# Binding the RelE toxin with a nanobody

The target is RelE, an addiction module toxin from Gammaproteobacteria. The binding site lies mainly on its β-strands, where hydrophobic side chains sit among arginines.

Target sequence: MRVISKKPIREFWERHPEGRPVLEEWFRKVSRLAAVSFPELRQVFRSADYVDGYTLFDVGGNKYRIATVIHYDRQRLYVREVMTHAEYDRNAWRRK

Starting nanobody: EVQLVESGGGVVQPGGSLRLSCVASRIIVSDVIMAWYRQTPGNQRDWLATIGWDGDTEYADSVKGRFTVSRDNAKNTVYLQMNSLRPEDTALYYCRDDQNDYWGQGTLVTVSS

Computed backbone of the complex, before any changes:
């Protein structure tokens, strides 16, 4: 899938350098993924969840969350927000 | 109820230009992924362009370089600027909230000599 865009991921790991290796691996995995549905995606990302039109990824065990929107027909993944687990629990990303 | 209302369609000569508008109500166009599609009789709706939350845009290869998507947040409106129009661009054009799956009713564009 094409990731739109790498910028929010890069900006996040610049603030959280310890997360860079797992976020880079996530980026590589989704960039190579050709899943055509959420069930198929979940076979690769077993902790992924679908909430209110968002696909949520668990990265680095339970350290980071990435909120995305995925168009499987166009093979596009849109990054809404990259967060720590605590930021996600506060729902800050849904108030924009 | 979410409403998307397209306008600006019409008849234009090949090589001409049109600007389509999509006025949204009960959603905020900058809070969702907005898109343009088109449909010819007997075919599925084809994706053309997307504008994301931060204003990032993407285009189908068939329209890249000729079409530009933009938005005016103060008017809660998304635009499609169509240049260098071809007879093959003749279609019913739809605005879509691509995140929540709401569609407009469409506006007809006819490119004919």
């Amino acid at each position: 899938m094409r990731v739109i865009s790498k910028k929010p991921i890069r900006e996040f790991w610049e603030r959280h350098p310890e997360g860079r290796p797992v976020l880079e691996e996530w980026f590589r995995k989704v960039s190579r993924l050709a899943a055509v549905s959420f069930p198929e995606l979940r076979q690769v990302f077993r902790s992924a969840d679908y909430v209110d039109g968002y696909t949520l990824f668990d990265v680095g065990g339970n350290k980071y969350r990435i909120a995305t929107v995925i168009h499987y027909d166009r093979q596009r993944l849109y990054v809404r927000e990259v967060m720590t687990h605590a930021e996600y629990d506060r729902n800050a990303w849904r108030r924009k | 109820e979410v409403q998307l209302v397209e306008s600006g369609g019409g008849v234009v000569q090949p090589g001409g230009s049109l600007r389509l508008s999509c006025v949204a109500s009960r959603i905020i166009v900058s809070d969702v992924i907005m898109a343009w599609y088109r449909q010819t009789p007997g075919n599925q709706r084809d994706w053309l362009a997307t504008i994301g939350w931060d204003g990032d845009t993407e285009y189908a290869d068939s329209v890249k370089g000729r079409f530009t998507v933009s938005r005016d947040n103060a008017k809660n409106t998304v635009y499609l600027q169509m240049n260098s129009l071809r007879p093959e661009d003749t279609a019913l054009y739809y605005c879509r909230d691509d995140q929540n799956d709401y569609w407009g009713q469409g506006t007809l564009v006819t490119v004919s000599s």

Every structure and binding outcome here is a computational prediction, and none comes from an assay. Numbering is sequential along each chain, with no antibody scheme. Mutations are always in the binder, whose loops span roughly 26–33 (CDR1), 50–59 (CDR2) and 96–102 (CDR3). Each mutant is built on and compared with the current lead, initially the starting nanobody.

## CDR2 and the neighbouring loops

Q: Binder D56 grazes target I4 and S5. Does D56N affect binding?

A: It doesn't appear to: predicted binding is about the same, and the lead stays. Asparagine makes the same glancing contacts, suggesting that the charge matters little here.

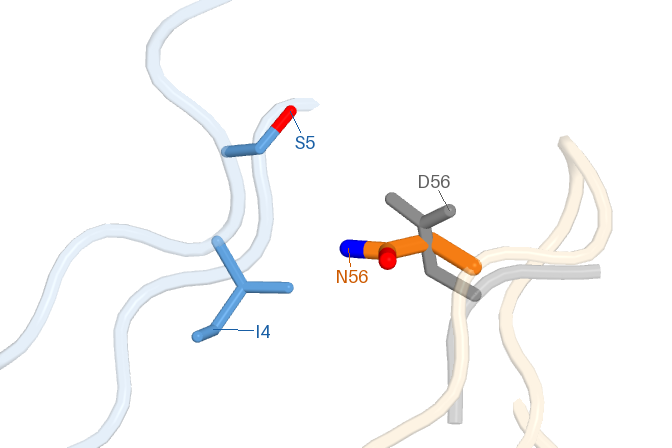
D56N beside target I4 and S5, with the old side chain gray, the new one orange and target residues blue. These views use one predicted model apiece and draw its polar contacts as dashes; the text counts only contacts that most of the models share.

Q: Binder I33 rests against target V69 and Y78, while D54 has no lasting contact. Do I33L and D54Q compromise binding?

A: No, predicted binding improves greatly, and this becomes the lead. L33 keeps both hydrophobic partners, and Q54 hydrogen-bonds to the backbone of target R80, plausibly through its longer reach. Binder E58 loses a salt bridge to target R2, but binder R96 no longer crowds the like-charged target R74. Neither mutation can take sole credit.

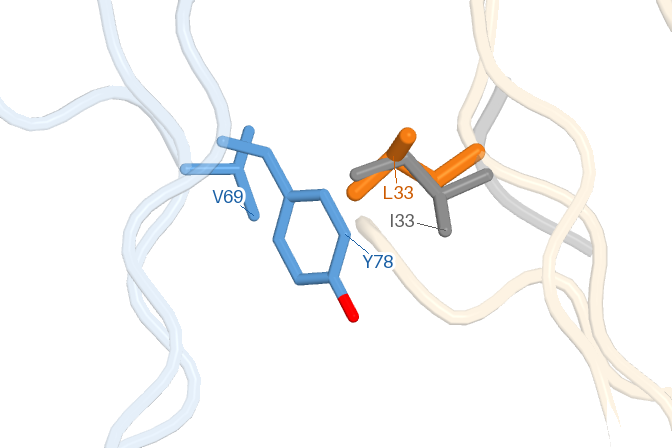
I33L with target V69 and Y78.

Q: Binder L33 contacts target V69 and Y78, T50 contacts target R74 and Y78, and D98 hydrogen-bonds to target H71 and salt-bridges to R74. True or false: L33G, T50S and D98Y together loosen binding.

A: True, predicted binding is far weaker, with no reliable pose. Removing both a hydrophobic side chain and a charge partner may be responsible.

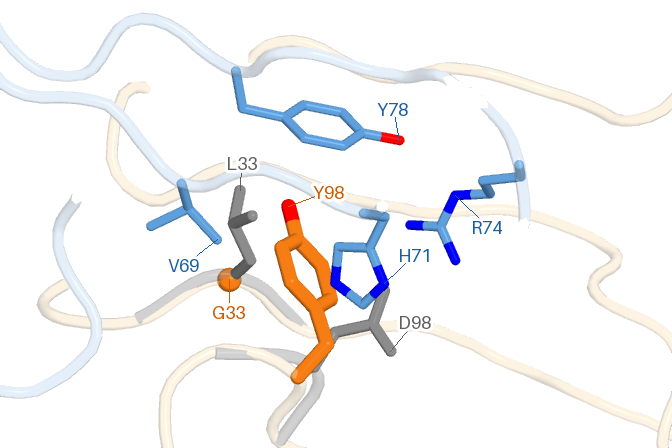
D98Y and L33G overlaid on the lead's pose, with target V69, H71, R74 and Y78.

Q: Binder D56 brushes target I4, E58 salt-bridges to target R76 and contacts I4 and Y78, and Q99 hydrogen-bonds to target Y54 beside V69. Are D56V, E58V and Q99W favourable?

A: No, they are predicted to be very unfavourable, and the model cannot place the binder convincingly. Valine cannot pair with arginine, and tryptophan may be too bulky.

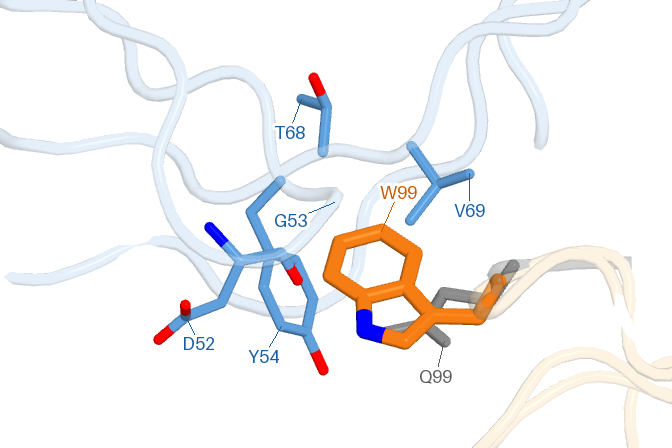
Q99W overlaid on the lead's pose, with target D52, G53, Y54, T68 and V69.

Q: Binder D31 makes a backbone hydrogen bond with target R80, T50 hydrogen-bonds to target R74 and leans on Y78, and G52 has no stable partner. Do D31N, T50A and G52V affect binding?

A: They seem to: predicted binding improves greatly, and all three carry forward. V52 joins A50 against target Y78, probably burying more of its ring, while N31 only skims target R80 and K96. Binder Q54 gains a hydrogen bond to the target V79 backbone, and D56 to target S5. These gains apparently outweigh the lost contacts, including L33's with target V69.

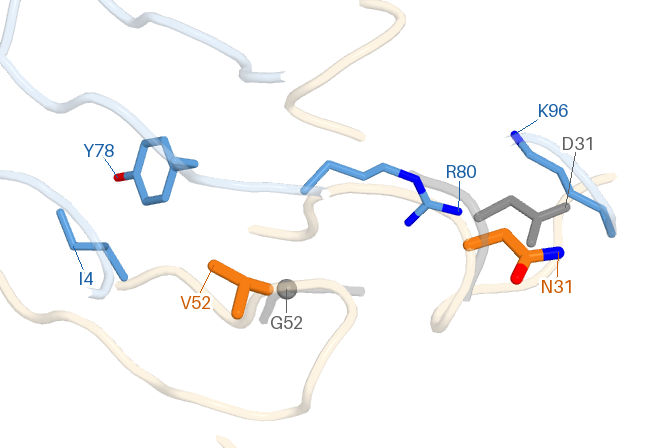
D31N and G52V with target I4, Y78, R80 and K96.

## CDR3 and its surroundings

Q: Binder D56 hydrogen-bonds to target S5, and D98 engages target H71 and R74. Do D56L and D98G compromise binding?

A: Yes, predicted binding weakens. L56 only grazes target I4 and S5, and G98 keeps just the backbone bond to H71. Binder E58 takes up a salt bridge with target R74, but Y37 loses its hydrogen bond there, so the substitute seems insufficient.

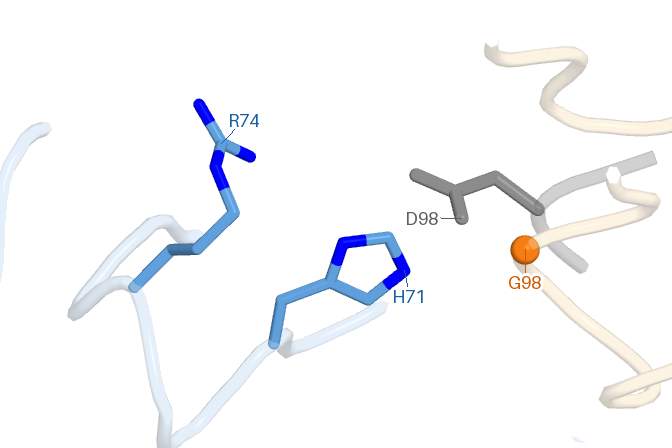
D98G with target H71 and R74.

Q: Binder V52 lies against target Y78, R96 brushes target H71, and D98 pairs with target R74. True or false: V52I, R96G and D98W loosen binding.

A: True, by a wide predicted margin. I52 reaches target I4 as well, G96 loses contact, and W98 lies against target H71, R74 and Y78. The added packing probably cannot replace the salt bridge and the lost bond from binder Y37 to R74.

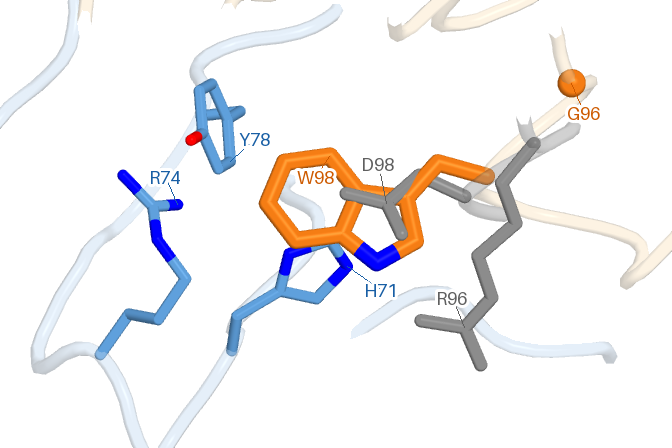
D98W and R96G with target H71, R74 and Y78.

Q: Binder L33 touches target Y78, D98 holds target H71 and R74, and Q99 hydrogen-bonds to target Y54. Are L33I, D98S and Q99L favourable?

A: No, the prediction is strongly unfavourable. I33 touches target V69 as well as Y78, but S98 and L99 make only faint contacts. Losing CDR3's polar bonds is the likely cost.

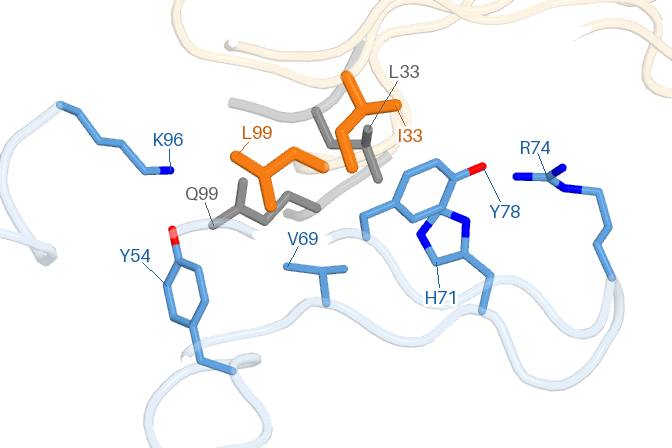
L33I and Q99L with target Y54, V69, H71, R74, Y78 and K96.

Q: Binder N31 skims target R80 and K96, while Q99 contacts target Y54 and V69. Do N31R and Q99L affect binding?

A: They seem to: predicted binding weakens. R31 hydrogen-bonds to the target R95 backbone and lies against K96, but brings positive charge to an already positive tail. L99 touches target Y54 without hydrogen-bonding. Either could explain the decline.

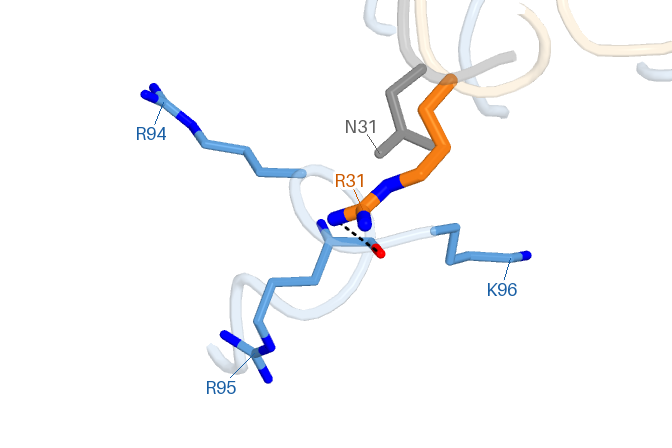
N31R with target R94, R95 and K96.

Q: Does N31D alone, at that same light contact with target R80 and K96, compromise binding?

A: Yes, predicted binding falls, which suggests D31N contributed to the earlier gain. Aspartate restores the backbone hydrogen bond with target R80, and bonds to target Y78 and H71 return elsewhere, so the contacts do not explain the result.

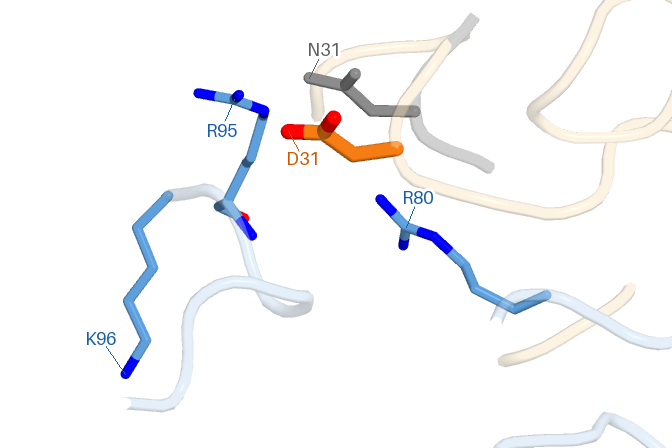
N31D with target R80, R95 and K96.

Q: Binder V52 covers target Y78, and Q99 bonds to target Y54. True or false: V52A and Q99L loosen binding.

A: True, predicted binding is much weaker. A52 hardly reaches Y78, L99 again lacks the hydrogen bond, and binder D98 loses its backbone bond to target H71. The drop exceeds that of the N31R and Q99L mutant, hinting that valine's bulk matters.

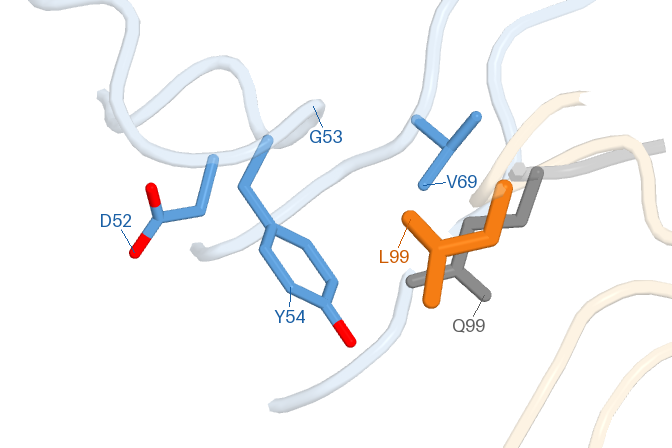
Q99L with target D52, G53, Y54 and V69.

## The surface around target Y78

Q: Binder L33 and A50 both touch target Y78, and Q99 bonds to target Y54. Are L33M, A50L and Q99W favourable?

A: No, they are predicted to be very unfavourable. M33 and L50 still contact Y78, and W99 spreads across target G53, Y54 and V69. However, binder D98 loses target H71, and Y37 loses R74. The larger side chains may displace these neighbours.

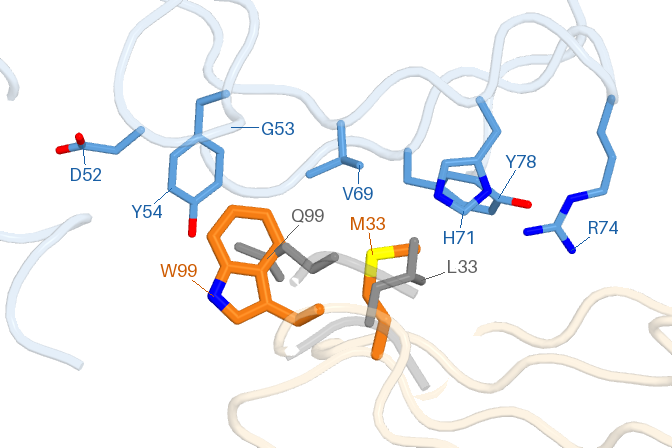
Q99W and L33M with target D52, G53, Y54, V69, H71, R74 and Y78.

Q: Binder W53 spans target V69, Y78, V79 and R80, E58 pairs with target R76, and Q99 bonds to target Y54. Do W53I, E58W and Q99V affect binding?

A: They seem to: predicted binding weakens sharply, and no trustworthy pose emerges. Giving up a broad aromatic surface, a salt bridge and a hydrogen bond together is probably too much.

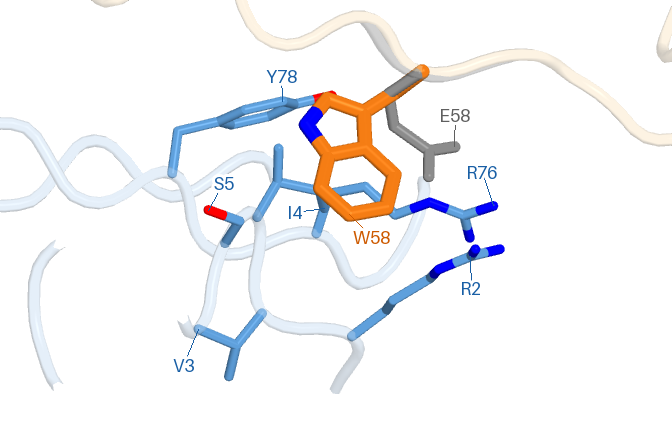
E58W overlaid on the lead's pose, with target R2, V3, I4, S5, R76 and Y78.

Q: Binder A50 touches target Y78, W53 covers the patch around it, and D98 pairs with target R74. Do A50W, W53E and D98Q compromise binding?

A: Yes, severely in the prediction, which leaves the pose uncertain. Tryptophan may not fit at 50, glutamate poorly suits a largely hydrophobic patch, and glutamine cannot form a salt bridge.

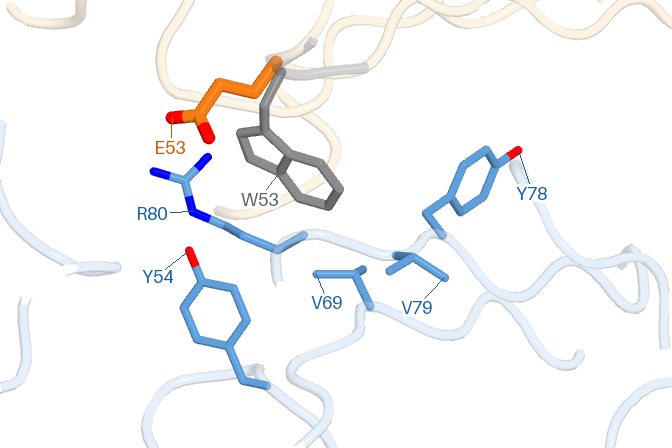
W53E overlaid on the lead's pose, with target Y54, V69, Y78, V79 and R80.

Q: Binder L33 meets target Y78, and Q54 hydrogen-bonds to the backbone of target V79 and R80. True or false: L33Y and Q54K loosen binding.

A: True, predicted binding is far weaker, without a dependable pose. Tyrosine may crowd the interface, while lysine cannot accept hydrogen bonds and may be repelled by target R80.

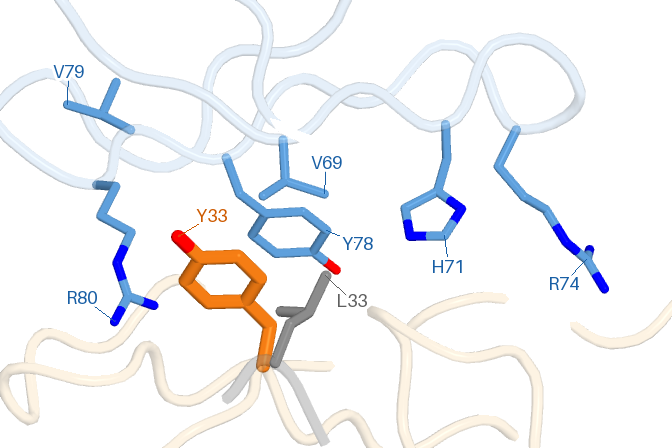
L33Y with target V69, H71, R74, Y78, V79 and R80.

Q: Binder L33 rests on target Y78, and D98 engages target H71 and R74. Are L33M and D98T favourable?

A: No, predicted binding suffers greatly. M33 touches H71 and Y78, and T98 hydrogen-bonds to H71 but leaves R74. As with D98G, binder E58 pairs with that arginine while Y37 loses it, suggesting that D98 helps organise this region.

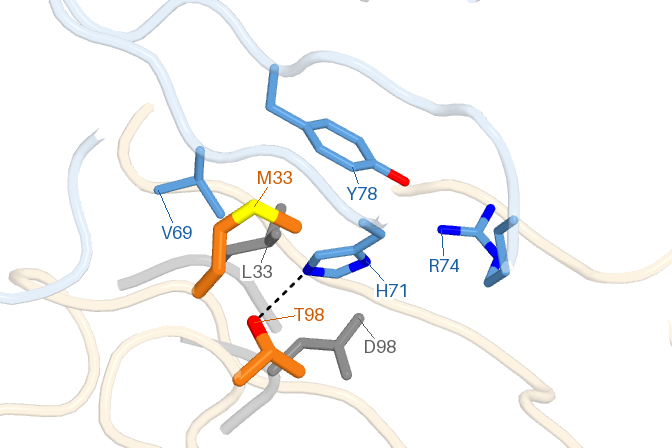
L33M and D98T with target V69, H71, R74 and Y78.

Q: Binder L33 contacts target Y78, and Y59 brushes target R76. Do L33S and Y59L affect binding?

A: They seem to: predicted binding weakens greatly. S33 scarcely reaches target H71 and Y78, L59 loses contact, and binder D98 loses its backbone bond to H71. Serine probably leaves the hydrophobic surface underfilled, though Y59L may contribute.

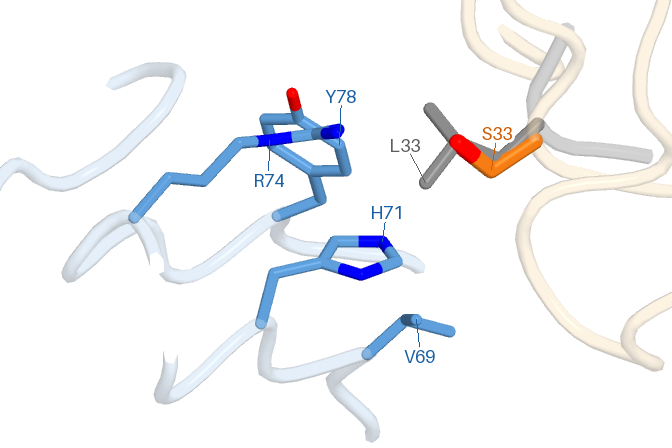
L33S with target V69, H71, R74 and Y78.

## Around target R74 and R76

Q: Binder D56 bonds to target S5, and D98 salt-bridges to target R74. Do D56M and D98A compromise binding?

A: Yes, the predicted loss is large. M56 lies against target I4 and S5, while A98 keeps only the backbone bond to H71. Binder E58 again picks up R74 as Y37 lets go, pointing to the missing carboxylate at 98.

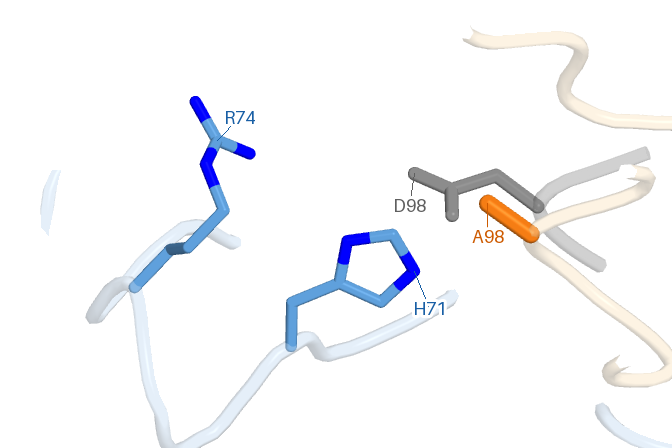
D98A with target H71 and R74.

Q: Binder E58 contacts target I4 and salt-bridges to R76. True or false: E58D loosens binding.

A: False, it is predicted to bind more tightly and becomes the lead. D58 keeps those interactions and adds packing and a hydrogen bond with target Y78. Binder W47 and the Y59 backbone now engage R76 too. The shorter acid probably lets the surfaces sit closer.

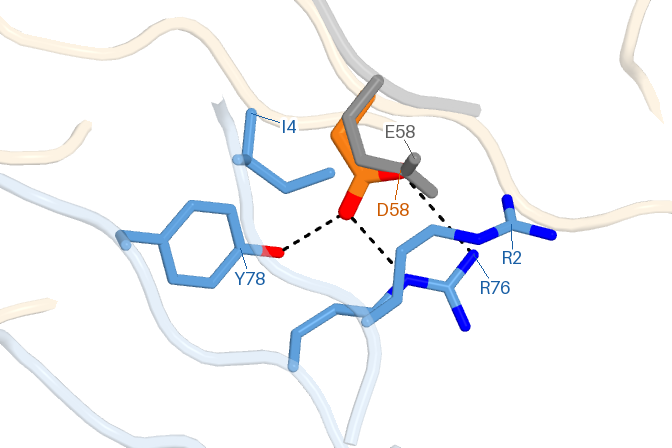
E58D with target R2, I4, R76 and Y78.

## What the target wants from a binder

The best design carries D31N, I33L, T50A, G52V, D54Q and E58D. It is predicted to bind far better than the start, with a confidently modelled interface.

Final nanobody: EVQLVESGGGVVQPGGSLRLSCVASRIIVSNVLMAWYRQTPGNQRDWLAAIVWQGDTDYADSVKGRFTVSRDNAKNTVYLQMNSLRPEDTALYYCRDDQNDYWGQGTLVTVSS

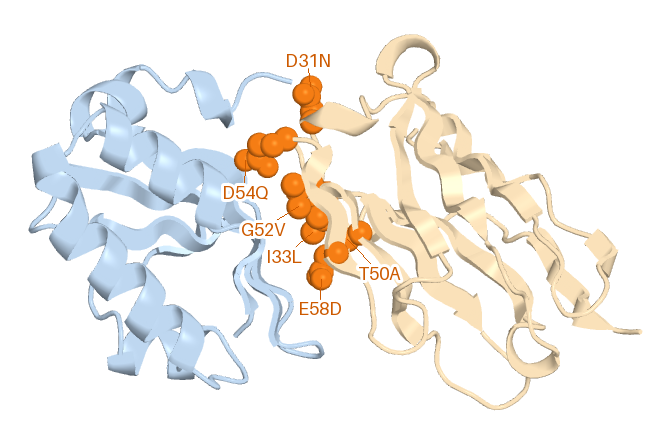
The final complex, with the target pale blue, the binder pale orange and the changed side chains as orange spheres.

The predictions favour a closely fitted hydrophobic cover for target Y78 and V69: leucine at binder 33, alanine at 50, valine at 52 and tryptophan at 53. Around it, they favour aspartates at 58 and 98 for target R76 and R74, supported by framework Y37 and W47. Glutamines suit 54 and 99, bonding to the target V79–R80 backbone and Y54 respectively. Position 31 prefers asparagine to aspartate, while 56 accepted either when tested.

The predictions argue against replacing D98 or Q99, shrinking the side chains at 33, 52 or 53, and adding bulk at 33 or 50. These warnings come from combined mutations, so individual blame is uncertain. The clearest single-residue evidence is for N31 and D58.